# A minibinder against a mosquito globin

Our starting design is a helical minibinder of 69 residues, set against a globin domain-containing protein from mosquitoes (Culicidae). The target sequence may be just one domain of that protein.

Target: MDESGLTGKQKITLLSAWGLLKQESSLHGRNMMFLLFREHPRYLPYFDFSSDSTNSNLADNKSFHLHAVNVMGAIGTLIECGLNDPEVFRKKLFHLVEVHKARGVTPLDVQLFSEIITDYLVEVLGRQAANSLADALGKLFDQFAEAFAYQD

Starting design: MSEEEREALAEALFEDARRDLLKLWSEFEGEPEDASDDELVEFIRSADGAEEYLGGRFGDFIERVEERR

Here is the predicted structure of the unmutated complex.
């Protein structure tokens, strides 16, 4: 077990599943964000998608699409860095904390998003497959939430 | 990790970002997935804030394109 807290099996399982999802990063990232906003509308103002003032529909908003693929890429990076390079993992994690703290995001918000991801995985992969991933994702997001304390 | 391994990871992350950008650019422009790296940089920059979200993934992409220039 390394700094990610994941077993070797969990790492392989998570990497394989995430690799499949990333073949459609915009679709999955947008669906995760839509689920977040549906379940917790208070998070929509955290993002300024109104910079494209000609389009109020998120489905057609370029900034929303770019953010959605970036969410998928960021999670994939954390998974790969956790597998391959603990120092890079820590650096990426602390940078994520820095930008989210600046927007008023708390550790509880991070853990809530982890639950949204798990719910989405159930929808896409089915309960059985999603459960095998949920513990691994939870550990990864616990590391993210815990990193907020190290910067105080 | 060796310097060679760190460079290989950076290249992999660049190509991962590039693949996402090509798909998205193609969808928005109605074109094949064949944008130049400069076109992808402009695509990111046309969406305020995109280059700095979630650890600067697209900012890193822009830097690497500019270094190769």
């Amino acid at each position: 077990m390394d700094e990610s807290g994941l077993t070797g099996k969990q790492k392989i399982t998570l990497l394989s599943a995430w690799g499949l999802l990333k073949q459609e990063s915009s679709l999955h990232g947008r669906n995760m964000m839509f689920l977040l906003f549906r379940e917790h509308p208070r998070y929509l103002p955290y993002f300024d998608f109104s910079s494209d003032s000609t389009n109020s529909n998120l489905a057609d908003n370029k900034s929303f699409h770019l953010h959605a693929v970036n969410v998928m890429g960021a999670i994939g990076t954390l998974i790969e860095c956790g597998l391959n390079d603990p120092e890079v993992f820590r650096k990426k994690l602390f940078h994520l904390v820095e930008v989210h703290k600046a927007r008023g995001v708390t550790p509880l918000d991070v853990q809530l998003f982890s639950e949204i991801i798990t719910d989405y995985l159930v929808e896409v992969l089915g309960r059985q497959a999603a459960n095998s991933l949920a513990d691994a994702l939870g550990k990864l997001f616990d590391q993210f939430a815990e990193a907020f304390a190290y910067q105080d | 990790m060796s310097e060679e391994e760190r460079e290989a990871l950076a290249e992999a992350l660049f190509e991962d970002a590039r693949r996402d950008l090509l798909k998205l650019w193609s969808e928005f422009e109605g074109e094949p997935e064949d944008a130049s790296d400069d076109e992808l940089v402009e695509f990111i920059r046309s969406a305020d804030g995109a280059e700095e979200y979630l650890g600067g993934r697209f900012g890193d992409f822009i830097e690497r394109v500019e270094e190769r220039r």

The binder's first helix lies across the target, with Arg6 forming a salt bridge to target Asp85, and Leu24 and Phe28 resting near target His65. Its other three helices meet the target mainly between Lys62 and Gly73. Each candidate makes one mutation in the working design, meaning the best so far. All structures here are computed, and every change in binding reflects a model's assessment of the predicted interface, not a measurement.

## The third and fourth helices and the loop before them

After D48G, the predicted affinity for the target is about the same. Binder Asp48 sits in a loop and only grazes target Ser63, and glycine does likewise. The side chain seems to contribute little here, and the starting design remains our working design.

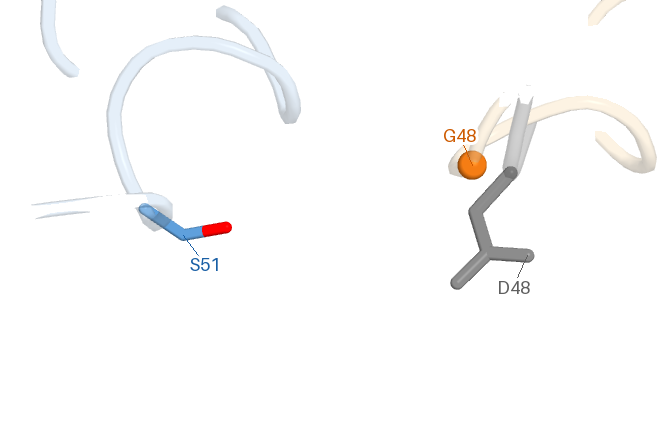
D48G near target Ser51, with the old side chain gray, the new one orange and target residues blue. Here and below, any dashes link polar atoms that lie close in one sampled model; a bond that most other predictions lack is treated as absent in the text.

A note on Y53F: predicted binding goes up. In the third helix, binder Tyr53 packs against target His67 and makes a backbone hydrogen bond to Asn70. Phenylalanine loses that bond but lies against both His67 and Leu66, while neighboring binder Glu52 gains a hydrogen bond to His67. Shedding the hydroxyl plausibly lets the ring settle against the nonpolar leucine. We carry Phe53 forward.

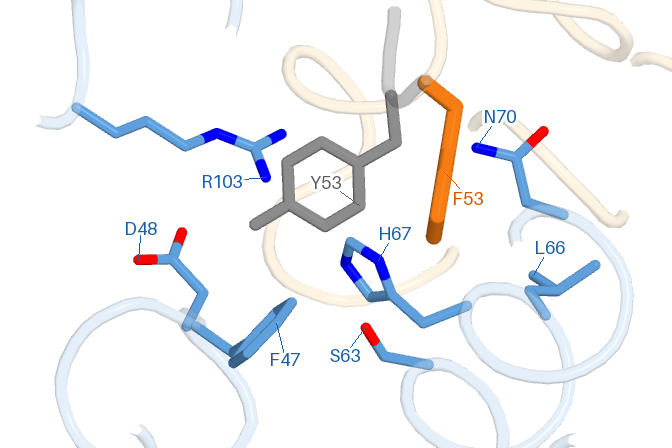
Y53F among target residues including Leu66, His67 and Asn70.

Assuming the binder acquires D60E, we expect the complex to be about as stable as before. Binder Asp60, in the fourth helix, forms a salt bridge with target Lys92, and the longer glutamate forms it too. Either acid can reach the lysine, and we stay with aspartate.

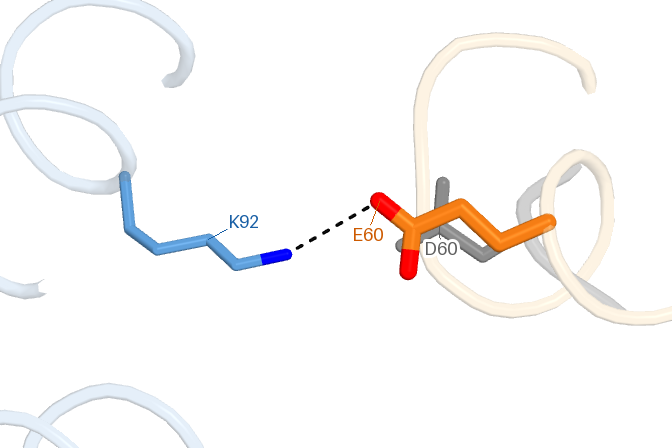
D60E with target Lys92.

The binder is next changed by F58L, and the model predicts enhanced binding. Phe58, also in the fourth helix, packs against target Leu66, Val69 and Asn70. Leucine gives up Val69 but keeps the other two, and the binder's backbone at both 57 and 58 now hydrogen-bonds to Asn70. A smaller hydrophobic side chain may let this helix seat more snugly. Leu58 joins Phe53 in the working design.

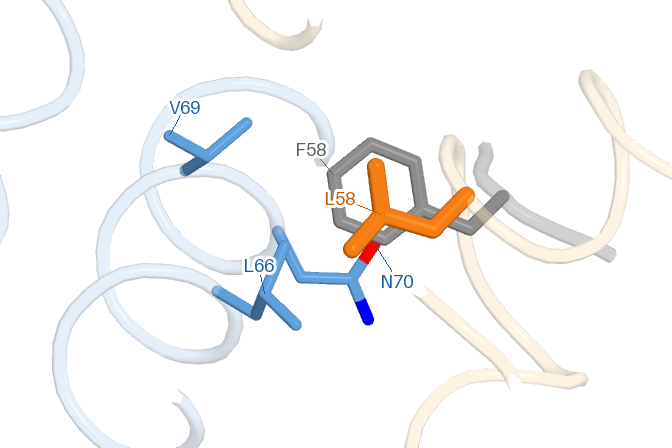
F58L beside target Leu66, Val69 and Asn70.

Here is the call for E52W: predicted binding is flat. Binder Glu52, in the third helix, hydrogen-bonds to target His67 and the backbone of target Asp48, and forms a salt bridge with Arg103. It also sits close to the like charge of that aspartate. Tryptophan replaces all this with packing against His67 and Arg103. The new packing and the relief of repulsion may offset the lost bonds. We keep Glu52.

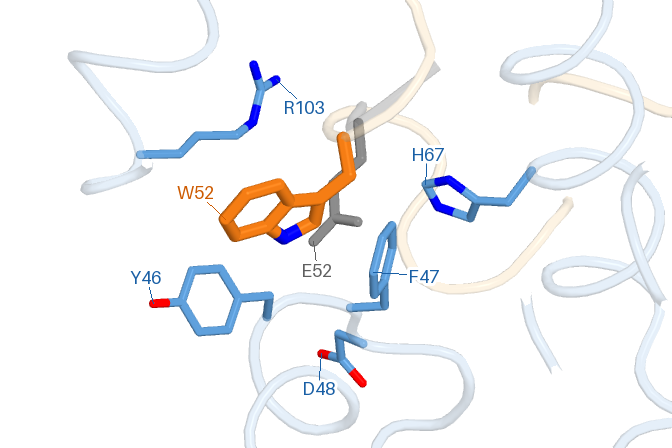
E52W with target residues including Asp48, His67 and Arg103.

## Along the first helix

After L13N, the computed affinity is essentially unchanged. In the working design, binder Leu13 only skims target Thr77, Glu80 and Cys81, and asparagine just brushes Glu80. With so little packing to lose, a polar replacement apparently costs little. Leu13 stays.

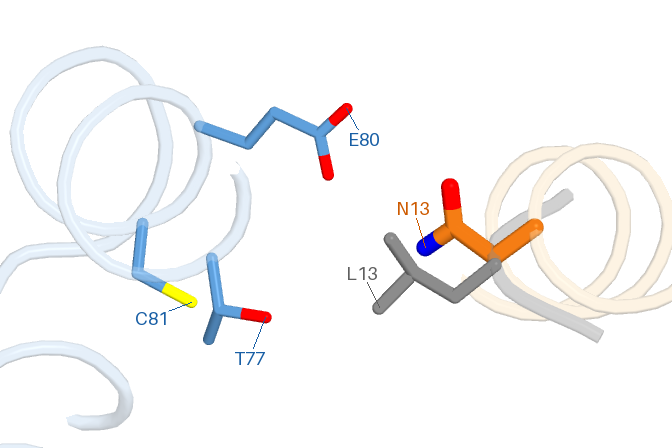
L13N near target Thr77, Glu80 and Cys81.

A note on F28K: predicted binding goes down sharply. The ring of binder Phe28 rests on a patch formed by target Asp60, Asn61, Lys62 and His65. Lysine still touches His65 and hydrogen-bonds to the backbone of target Asp60, but loses the rest. A thin, flexible chain probably cannot cover this surface as a ring does, and its charge may be unwelcome near Lys62. Notice that a patch of polar residues can still favor an aromatic partner. We retain Phe28.

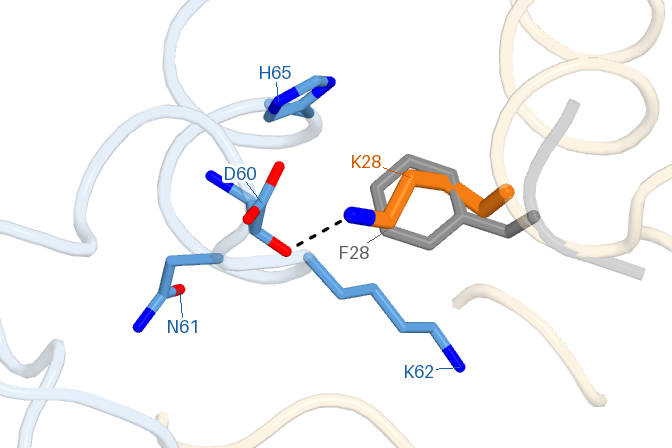
F28K at target Asp60, Asn61, Lys62 and His65.

If the binder takes on L9H, the modelled complex is about as stable as before. Binder Leu9 leans on target Cys81, whereas histidine leans on the adjacent Glu80. This looks like an even exchange of modest contacts, and the working design keeps its leucine.

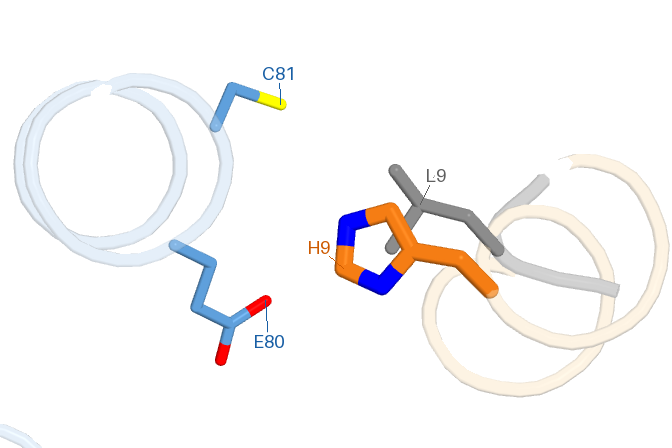
L9H beside target Glu80 and Cys81.

## Around target Asn70 and His67

We change the binder by R57W, and what follows is a predicted gain in binding. In the fourth helix, Arg57 packs against target Val69, Asn70 and Gly73 and hydrogen-bonds to the backbone of Val69. Tryptophan drops that bond but keeps the packing, along with the binder's backbone bond to Asn70. Glycine has no side chain, so Gly73 leaves an open spot on the target helix that a broad ring may cover well. Elsewhere, binder Asp20 gains a salt bridge to target Lys22, and Leu13 settles against target Thr77. We adopt Trp57 alongside Phe53 and Leu58.

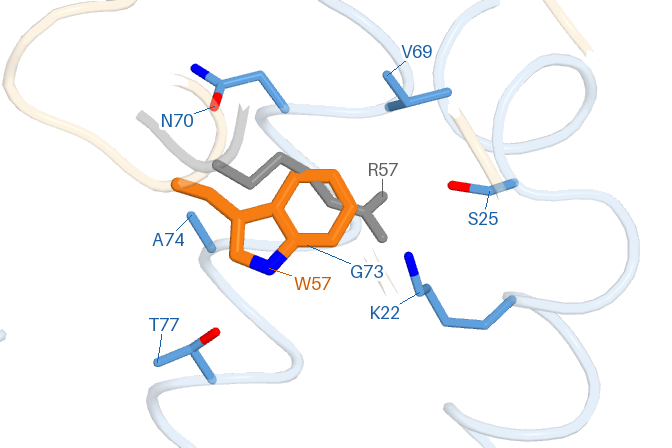
R57W with target residues including Val69, Asn70 and Gly73.

The call for E52Q is that predicted binding holds level. Glutamine loses the salt bridge between binder Glu52 and target Arg103 but still hydrogen-bonds to His67. It also bonds to the backbone of target Tyr46 and Asp48. Together with the tryptophan candidate, this suggests that position 52 can do without its charge when other contacts stand in. Glu52 remains.

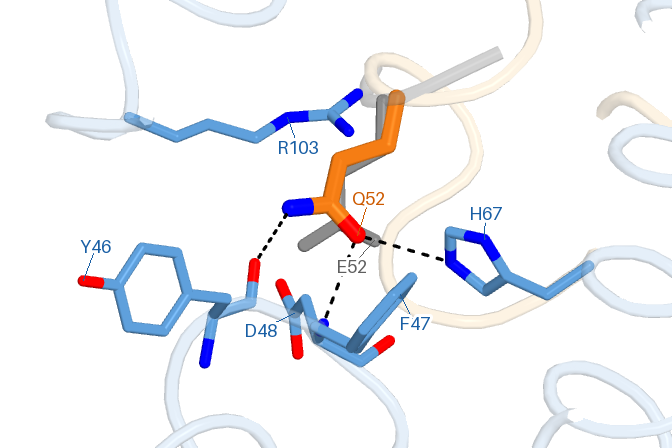
E52Q with target Tyr46, Phe47, Asp48, His67 and Arg103.

After W57N, the predicted affinity is lower. Asparagine adds hydrogen bonds to target Thr77 and the backbone of Gly73, and still touches that glycine. However, the packing of binder Trp57 against target Val69 and Asn70 is gone. Covering this surface seems to be worth more than the added polar bonds, so we hold on to Trp57.

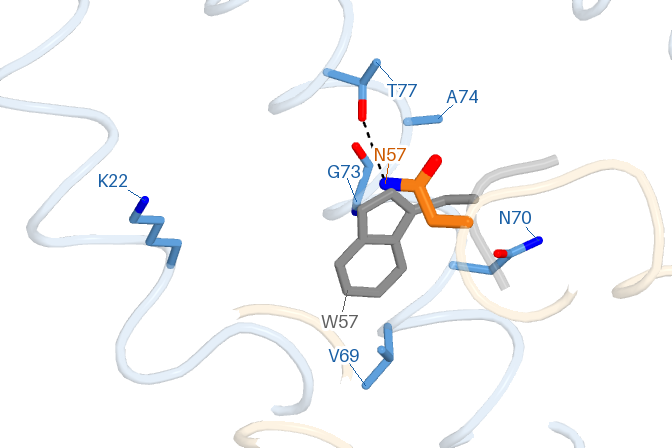
W57N near target Val69, Asn70, Gly73 and Thr77.

## The first helix and its neighbors at the interface

A note on R6L: predicted binding drops steeply. Near the start of the first helix, binder Arg6 forms salt bridges with target Asp85 and Glu87 and packs against Val88. With leucine, the model cannot place the binder reliably, so we have no new contacts to read. A short, neutral side chain cannot pair with those acids, which suggests that arginine anchors this end of the binder. We keep Arg6.

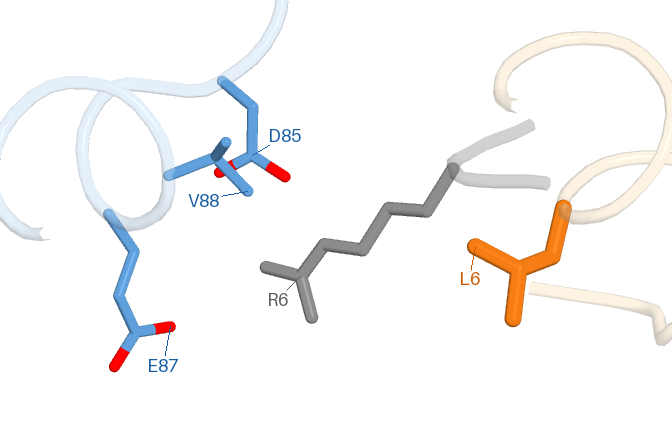
R6L, overlaid on the working design's pose, with target Asp85, Glu87 and Val88.

Assuming the binder acquires W57Y, the complex is predicted to be about as stable as before. Like tryptophan, tyrosine at this fourth-helix position packs against target Val69, Asn70 and Gly73 and preserves the backbone bond to Asn70. Binder Asp20 loses its bonds to target Lys22 and Ser25, with little apparent net cost. Since both rings serve where arginine and asparagine do less well, the preference is probably for a flat aromatic face. Trp57 stays.

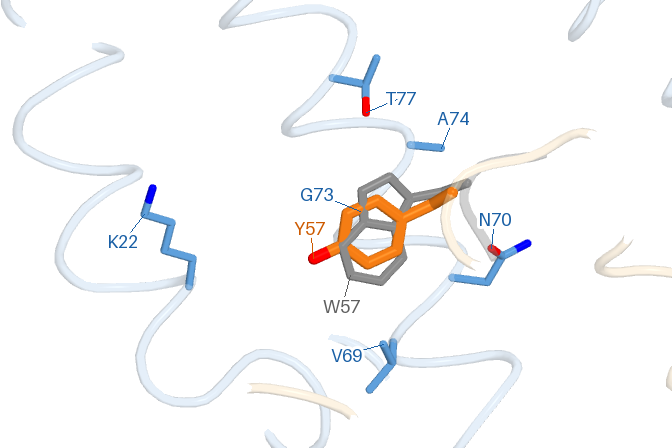
W57Y with target residues including Val69, Asn70 and Gly73.

The binder is changed by L24A, and the expected result is impaired binding. From the first helix, Leu24 reaches target His65, Leu66 and Val69, whereas alanine hardly reaches even Val69. Binder Asp20 also slips off Val69, and binder Phe43 loses a backbone hydrogen bond to target Lys62. Trimming the leucine likely leaves a gap over a largely nonpolar patch, so we retain it.

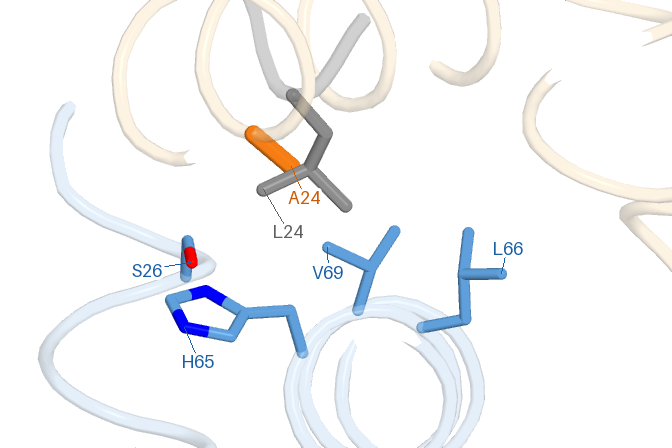
L24A near target Ser26, His65, Leu66 and Val69.

## The third helix

Here is the call for F53A: predicted binding is down. Binder Phe53 now packs against target Leu66, His67 and Asn70. Alanine loses Leu66 and makes only glancing contact with His67, Asn70 and Arg103, while binder Glu52 loses its hydrogen bond to His67. Set beside the original tyrosine, this suggests that the site favors a bulky ring without a polar tip. Phe53 stays in place.

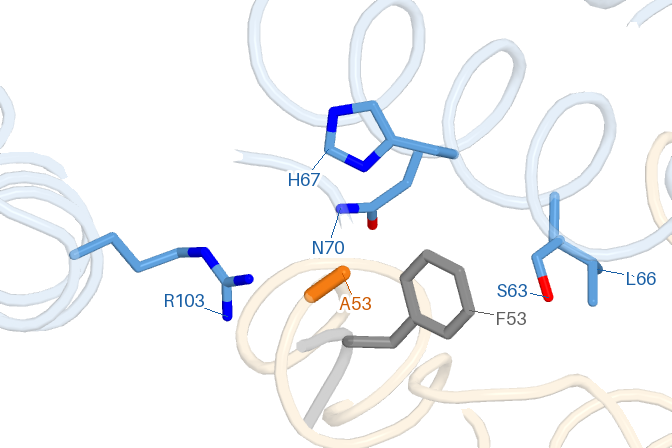
F53A among target Ser63, Leu66, His67, Asn70 and Arg103.

After E51D, the modelled affinity is lower. Binder Glu51 has no consistent contact with the target, and aspartate only grazes target Arg103, so the local contacts do not explain the result. Farther away, binder Arg6 loses its packing on target Val88, and Asp20 its salt bridge to target Lys22. Aspartate is generally less comfortable in a helix than glutamate and could shift the binder, but that is conjecture. We keep Glu51.

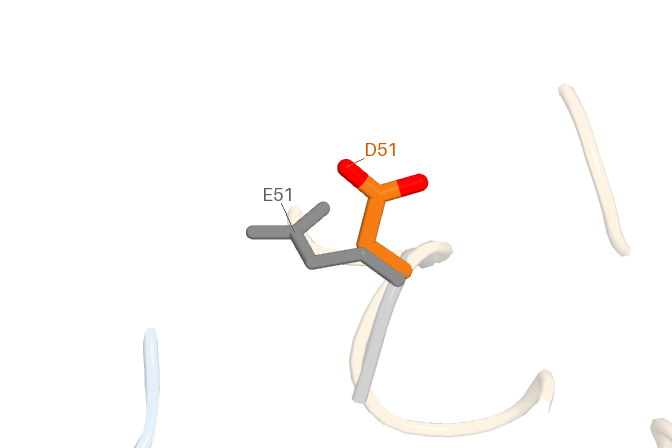
Close-up of E51D, with no target residue near enough to be drawn.

## What this target wants from a binder

The best design overall carries Y53F+R57W+F58L. It is predicted to bind far better than the starting design, and the model is confident about its interface.

Final design: MSEEEREALAEALFEDARRDLLKLWSEFEGEPEDASDDELVEFIRSADGAEEFLGGWLGDFIERVEERR

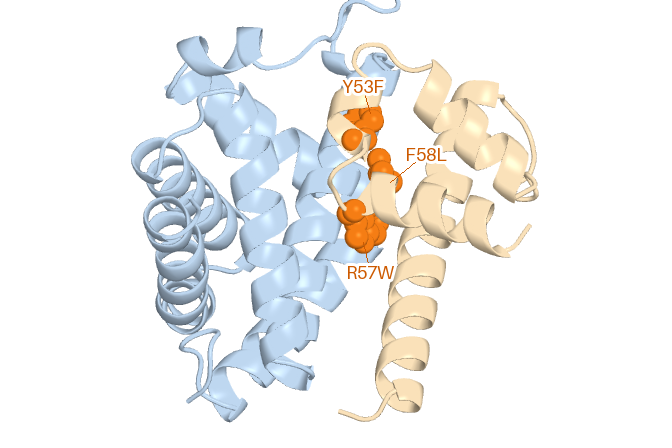
The whole final complex, with the target pale blue, the binder pale orange and the side chains that differ from the start as orange spheres.

The predictions favor close, mostly nonpolar coverage of the target helix from Lys62 to Gly73. On the binder, that means phenylalanine at 53 against target Leu66 and His67, and tryptophan or tyrosine at 57 over target Val69, Asn70 and Gly73. At 58 they prefer leucine to phenylalanine, with the backbone bonding to target Asn70. From the first helix, they favor the bulk of Leu24 on target His65, Leu66 and Val69, and the ring of Phe28 on the patch around target Lys62 and His65.

Charge appears to matter most at binder Arg6, facing target Asp85 and Glu87. Either acid works at binder position 60 opposite target Lys92, and positions 9, 13, 48 and 52 tolerate the replacements tried.

The predictions argue most strongly against swapping Arg6 for leucine or Phe28 for lysine. They also disfavor alanine at 24 or 53, asparagine at 57 and, for less clear reasons, aspartate at 51. On this surface, they suggest that a new hydrogen bond is a poor trade for the packing of a well-placed ring.